# Shaping a minibinder against a bacterial acetyltransferase

The target, a bacterial acetyltransferase: MQVFIKEFNELSLDELYDILSLRNEVFIVEQNCAYEDCDGKDKFCYHVYYKEGKEIIAYARILKKGLSYEEVSIGRVIIKKPYRRKRLAFELMKNAIEFIQVSLKEDSIRLSSQVYAKGLYESLGFKEVSDEYLEDNIPHIEMIYNTKI

The starting minibinder, 93 residues long: GAEPLSREELRDMALQLFLRQERIRESPGASSSEPFFDAEEVEAFAKSLRGNLTEKEKKEYARMFAYAIELAEEKGMKENAEQVRELLKAVRQ

Computed backbone of the complex, before any changes:
Amino acid sequence: MQVFIKEFNELSLDELYDILSLRNEVFIVEQNCAYEDCDGKDKFCYHVYYKEGKEIIAYARILKKGLSYEEVSIGRVIIKKPYRRKRLAFELMKNAIEFIQVSLKEDSIRLSSQVYAKGLYESLGFKEVSDEYLEDNIPHIEMIYNTKI
Amino acid sequence: GAEPLSREELRDMALQLFLRQERIRESPGASSSEPFFDAEEVEAFAKSLRGNLTEKEKKEYARMFAYAIELAEEKGMKENAEQVRELLKAVRQ
């Protein structure tokens, strides 16, 4: 299993197609959800993906500063259906965090978490930094990973 | 039967559940009927939830699953709601 991290302009056409195909399969077809998954941000992201042979089996994007938050963020996390029992979600998040810390040398990573899921992000090293707020009547909290500790 | 998940596998699958739910919640047209996990995955998940968890872990998972059920019901996702109900029952045993 190989891990790759590329900026948008470093992706080959085949890689870009395979990434978007996986996102379409999981976020739209599997979930039967109609939304615009391509939201204009992909051109300003690092694309993190795992390959088994030539197949992309796991994916996330790293959003550069200013896209969703003042800080760098991580989103669009996917594990392809046959690979969901291999602990790849935590591994993918850790690889993204390490890249942000070591290669990008950014100070912090921000994301929004449902309050009841914060323990999962805490085990990755994130810490809560806001009061609770409602988003679609669901309690949320912003969390930060401080890369300088 | 499926083999129980390790602690790390259990946390990883829970993270996957929540990441999927956030995408569904953000979608204005969500009405998916496809389950988050297949039957073997649910069985393995449930077996691990009935295993050696601390009281803190049980409370955390129960809260996560109760919320996941509520979202699935609001979106009309009956099969997903039933799957997560099985997980909630397991963690409370």

The binder's first helix lies across a hydrophobic patch of the target formed by Ala89, Phe90, Leu120 and Tyr121. Around it, the target presents a basic loop (Arg84, Arg85, Arg87), a largely polar stretch from Glu30 to Tyr35, and an acidic edge at Asp136. The binder's third helix meets target Tyr116. All structures and outcomes here come from computation, not experiment.

## Helix 1 and its flanking loops

The first design carries D12G. Binder Asp12 rests against target Arg87, Ala89 and Phe90, and hydrogen-bonds to the backbone of the latter two. As modeled, the mutation appears to impair binding severely. No reliable bound arrangement emerges, probably because glycine has no side chain to make those hydrogen bonds.

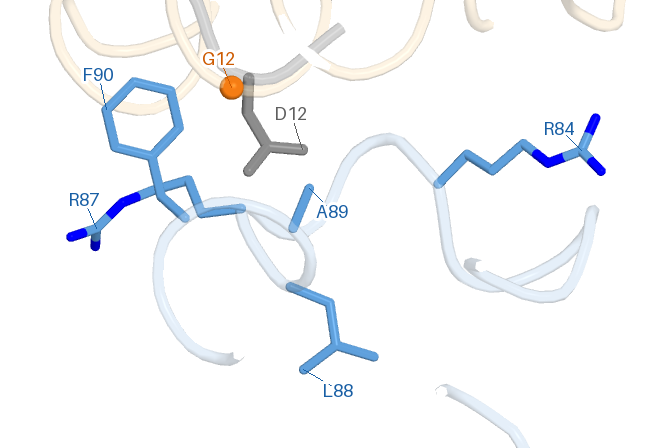
D12G beside target Arg84 and Arg87 to Phe90, with the old side chain in gray, the new in orange and target residues in blue. Here and below, any dashes link polar atoms that lie close in one sampled model; the description keeps to bonds found in a majority of the models.

R20W replaces a binder arginine that touches target Val26, forms a salt bridge with Glu30 and hydrogen-bonds to Gln31, while lying near the like-charged Arg84. This is predicted to be a better binder, and it becomes the running best. Trp20 packs against target Gln31 and keeps the hydrogen bond, while binder Glu26, Pro35 and Phe36 gain contacts with target Tyr35, Lys81 and Arg84, respectively. Reduced repulsion may contribute, and the large indole ring may help settle the binder's loop.

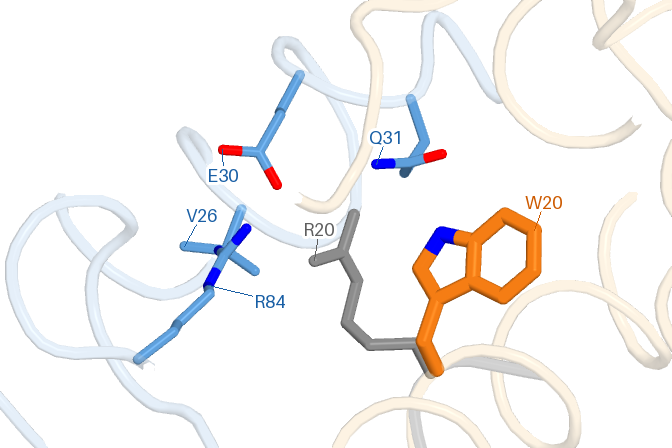
R20W among target Val26, Glu30, Gln31 and Arg84.

D12E lengthens the binder aspartate that bonds to the backbone of target Ala89 and Phe90. The computed effect on binding is strongly detrimental, and the binder cannot be placed with confidence. Since the charge is unchanged, the likely problem is geometry: backbone hydrogen bonds need a precisely positioned carboxylate.

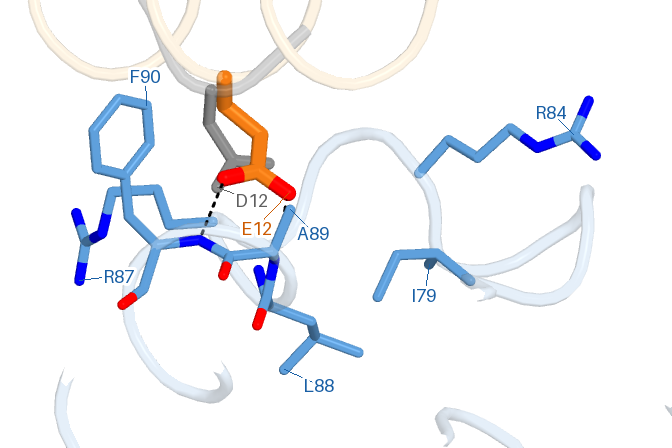
D12E with target Ile79, Arg84 and Arg87 to Phe90.

L15I/S27G/F36Y alters binder Leu15, on the target's hydrophobic patch; Ser27, against target Cys33; and Phe36, which packs against target Arg84 and bonds to it through its own backbone. All told, the variant is expected to bind far more weakly. It yields no convincing complex. A β-branched isoleucine might fit poorly, or glycine might loosen the loop, but no single mutation can be blamed.

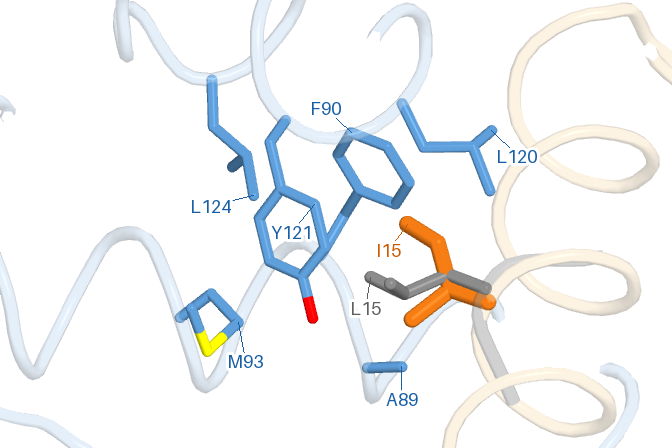
L15I overlaid on the earlier design's pose, near target Ala89, Phe90, Met93, Leu120, Tyr121 and Leu124.

D12F/E22T/R23V changes binder Asp12, with its bonds to the target backbone, and two other polar residues. Binder Glu22 hydrogen-bonds to target Gln114 and His140, and binder Arg23 meets target Phe27, Tyr35, Asp37 and Arg76. In the model, the combination greatly impairs binding. Its placement is uncertain, as with the other Asp12 replacements, so losing the aspartate may be enough, although the accompanying mutations could contribute.

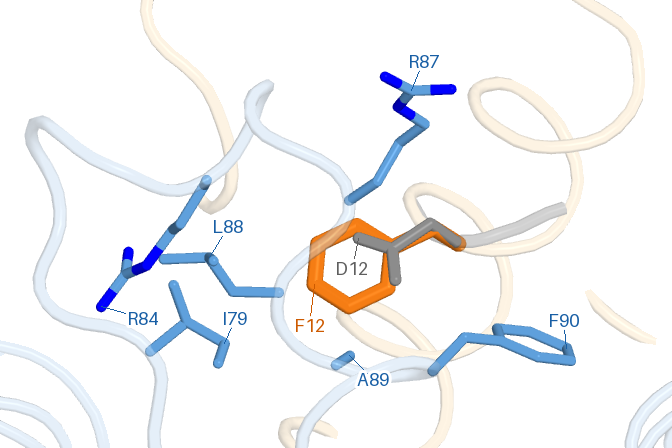
D12F overlaid on the earlier design's pose, near target Ile79, Arg84 and Arg87 to Phe90.

Q16V replaces a binder glutamine that nestles among target Ile79, Arg84 and Ala89 and hydrogen-bonds to the Arg84 backbone. The prediction is a far worse binder, with no dependable docking. Valine is shorter, cannot make that bond and is less at home in a helix, any of which could matter.

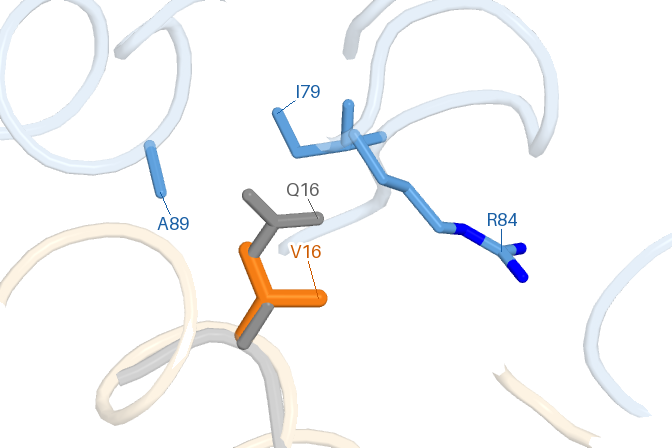
Q16V among target Ile79, Arg84 and Ala89.

L5S changes a leucine in the binder's opening loop that leans on target Arg85. The effect on predicted binding is heavily unfavorable. Ser5 makes a backbone hydrogen bond to target Arg87, but the Arg85 packing goes, as does binder Phe18's contact with target Gln114. Leucine may steady the interface by covering the aliphatic part of the arginine.

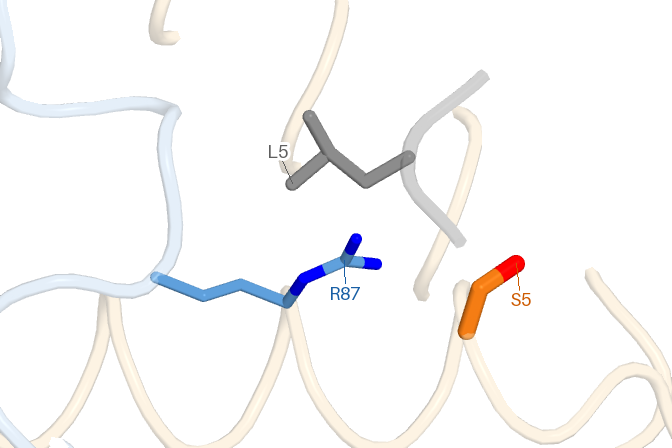
L5S near target Arg87, with the earlier binder overlaid on the new pose.

## The rim of the site

Y61F removes the hydroxyl from binder Tyr61, in helix 3, which only grazes target Leu120. Overall, the variant is expected to bind about as well as the running best, and it is not kept. Phe61 packs against target Leu120, while binder Glu26 loses its hydrogen bond to target Tyr35; the two may offset each other.

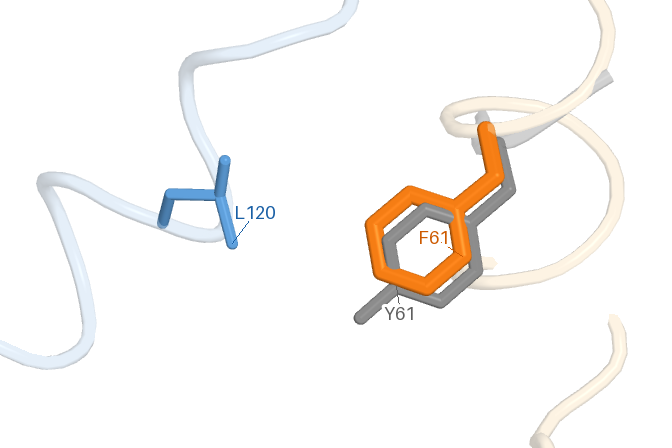
Y61F beside target Leu120.

R25W replaces a binder arginine that forms salt bridges with target Glu135 and Asp136. Modeling suggests that it weakens binding. Trp25 lies against target Ile138 instead, and that nonpolar contact apparently does not repay the lost charge pairing.

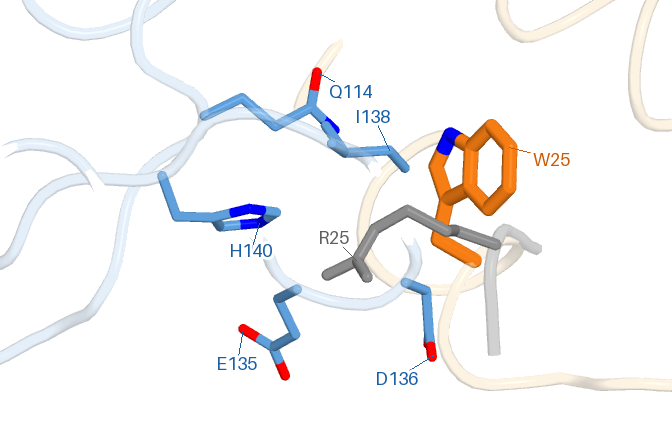
R25W with target Gln114, Glu135, Asp136, Ile138 and His140.

R23Q neutralizes binder Arg23, which touches target Phe27, hydrogen-bonds to Tyr35 and pairs with Asp37, but also lies against the positive Arg76. This is predicted to be a neutral change and is not carried forward. Gln23 keeps the Phe27 contact and the Tyr35 bond. Losing an attraction and a repulsion together may roughly cancel.

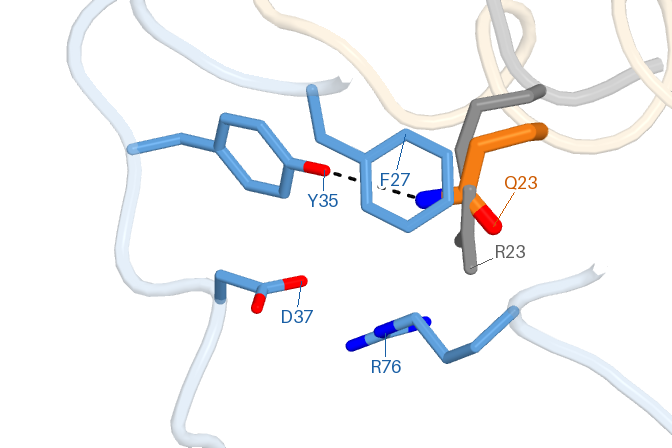
R23Q among target Phe27, Tyr35, Asp37 and Arg76.

R25Y/E26Y/A30I changes binder Arg25, paired with the target's acidic edge; Glu26, bonded to target Tyr35; and Ala30, against target Asn32 and Cys33. The modeled effect on binding is severely detrimental. Tyr25 reaches target Ile138, while Tyr26 and Ile30 make only glancing contact. The lost salt bridges echo R25W, though their share of the damage cannot be separated.

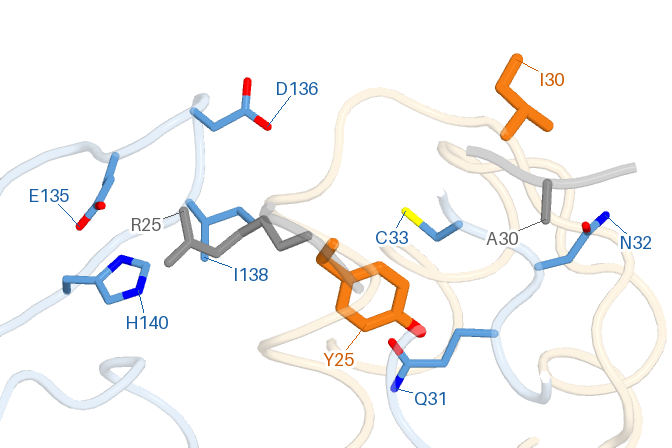
R25Y and A30I with target Gln31 to Cys33, Glu135, Asp136, Ile138 and His140.

E34M alters a binder loop glutamate that pairs with target Lys81 and sits beside the like-charged target Glu30, bonding to it backbone to backbone. On balance, computed binding is about the same, and the running best stands. Met34 still packs against Glu30, and relief of repulsion perhaps compensates for the lost bonds.

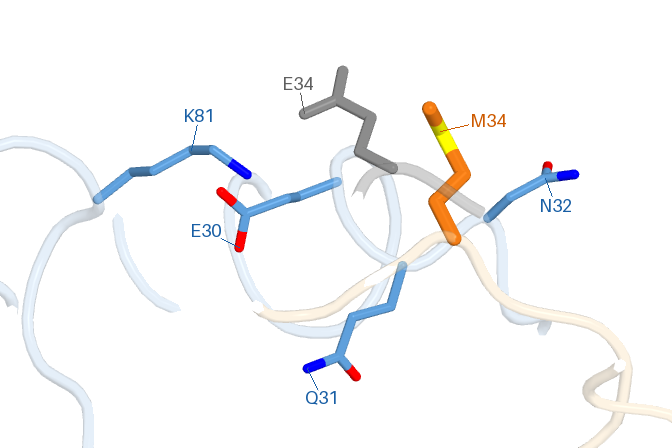
E34M near target Glu30, Gln31, Asn32 and Lys81.

## Helix 3 and the hydrophobic patch

R63E reverses the charge of binder Arg63, which rests on target Tyr116. In the model it enhances binding, making R20W/R63E the running best. Glu63 keeps the Tyr116 contact, and the gains lie elsewhere on helix 3: binder Lys56 pairs with target Glu122, and binder Glu60 bonds to the backbone of target Gly119. The helix may seat better, outweighing some lost helix 1 contacts.

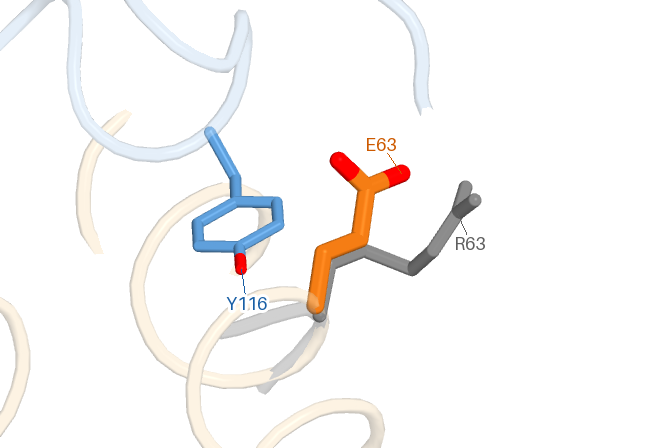
R63E beside target Tyr116.

R11Q/L15F/E41D changes binder Arg11, which touches target Phe90 and bonds to Ser123; Leu15, now against target Ala89 and Phe90; and Glu41, which merely brushes the target's basic loop. All told, the variant is predicted to bind more strongly, and all three mutations join the running best. Phe15 contacts target Phe90, Met93, Leu120, Tyr121 and Leu124. Gln11 lies against target Phe90 and Leu120, and Asp41 forms a salt bridge with target Arg85. Fuller hydrophobic packing and the new charge pair are both plausible causes, but neither is tested alone.

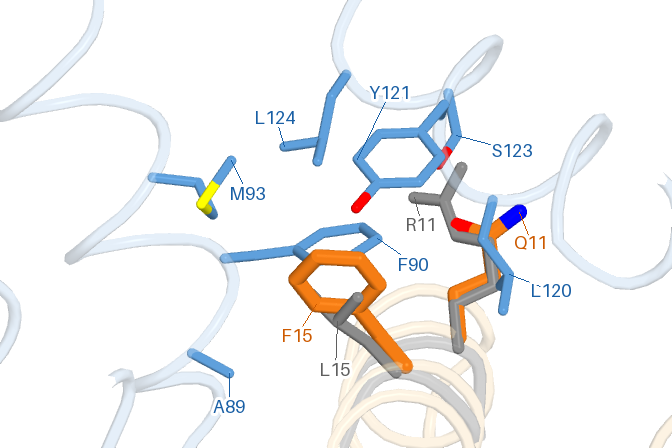
L15F and R11Q with target Ala89, Phe90, Met93, Leu120, Tyr121, Ser123 and Leu124.

## Around target Gln31

F36W enlarges binder Phe36, which packs against target Arg84 and bonds to it through its own backbone. The predicted change is neutral, so phenylalanine stays. Trp36 keeps both interactions and also reaches target Val26 and Gln31; the contacts do not explain why this brings no gain.

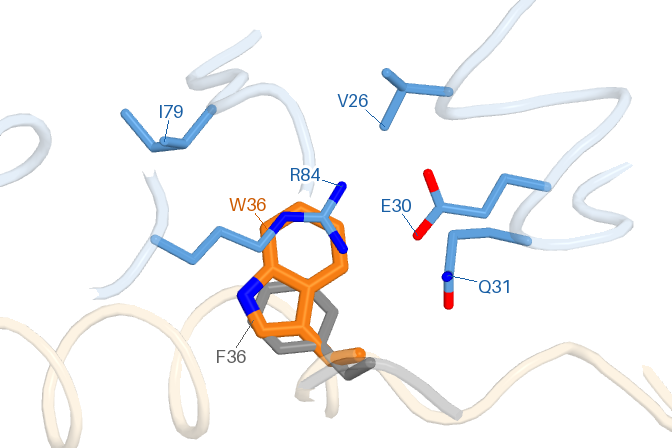
F36W among target Val26, Glu30, Gln31, Ile79 and Arg84.

W20Y shrinks binder Trp20, which by now scarcely reaches target Gln31. The expected effect on binding is detrimental. Tyr20 packs against Gln31, and target Gln114 trades its hydrogen bond with binder Gln21 for one with binder Glu22. These contacts offer no clear cause, but the result suggests that tryptophan does more than remove a charge.

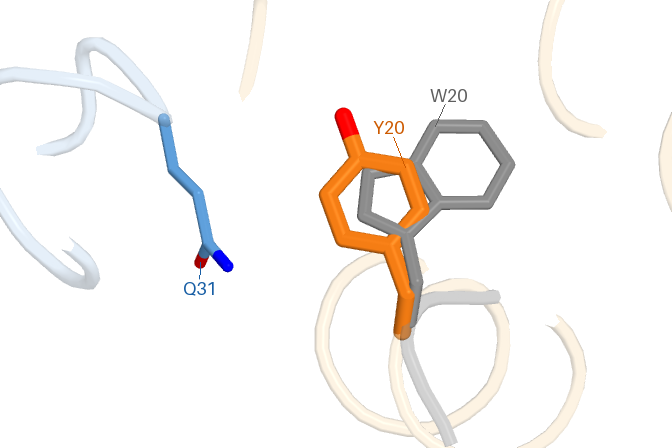
W20Y beside target Gln31.

## The whole interface

The best design overall carries R11Q/L15F/R20W/E41D/R63E. Its interface is modeled with confidence, and it is predicted to bind far better than the starting design.

Its sequence: GAEPLSREELQDMAFQLFLWQERIRESPGASSSEPFFDAEDVEAFAKSLRGNLTEKEKKEYAEMFAYAIELAEEKGMKENAEQVRELLKAVRQ

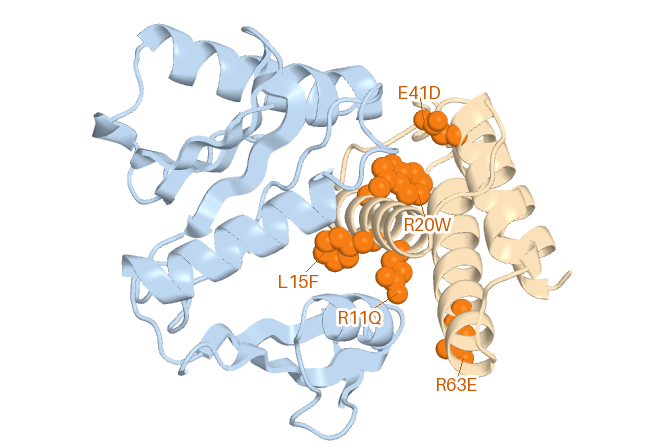
The final complex, with the target in pale blue, the binder in pale orange and side chains that differ from the start as orange spheres.

The predictions favor a binder whose first helix combines precise polar anchors with hydrophobic packing. Binder Asp12 and Gln16 bond to the target backbone, Leu5 covers target Arg85, and Arg25 supplies a positive charge beside target Asp136. Phe15 on the hydrophobic patch is favored as a set with Gln11 and Asp41. Tryptophan is preferred over arginine or tyrosine at binder position 20, and glutamate over arginine at 63.

Binder positions 23, 34, 36 and 61 tolerate the single mutations tried, without predicted benefit. The models argue against removing or lengthening the Asp12 side chain, shortening Gln16 to valine, making Leu5 small and polar, or trading the charge of Arg25 for an aromatic ring.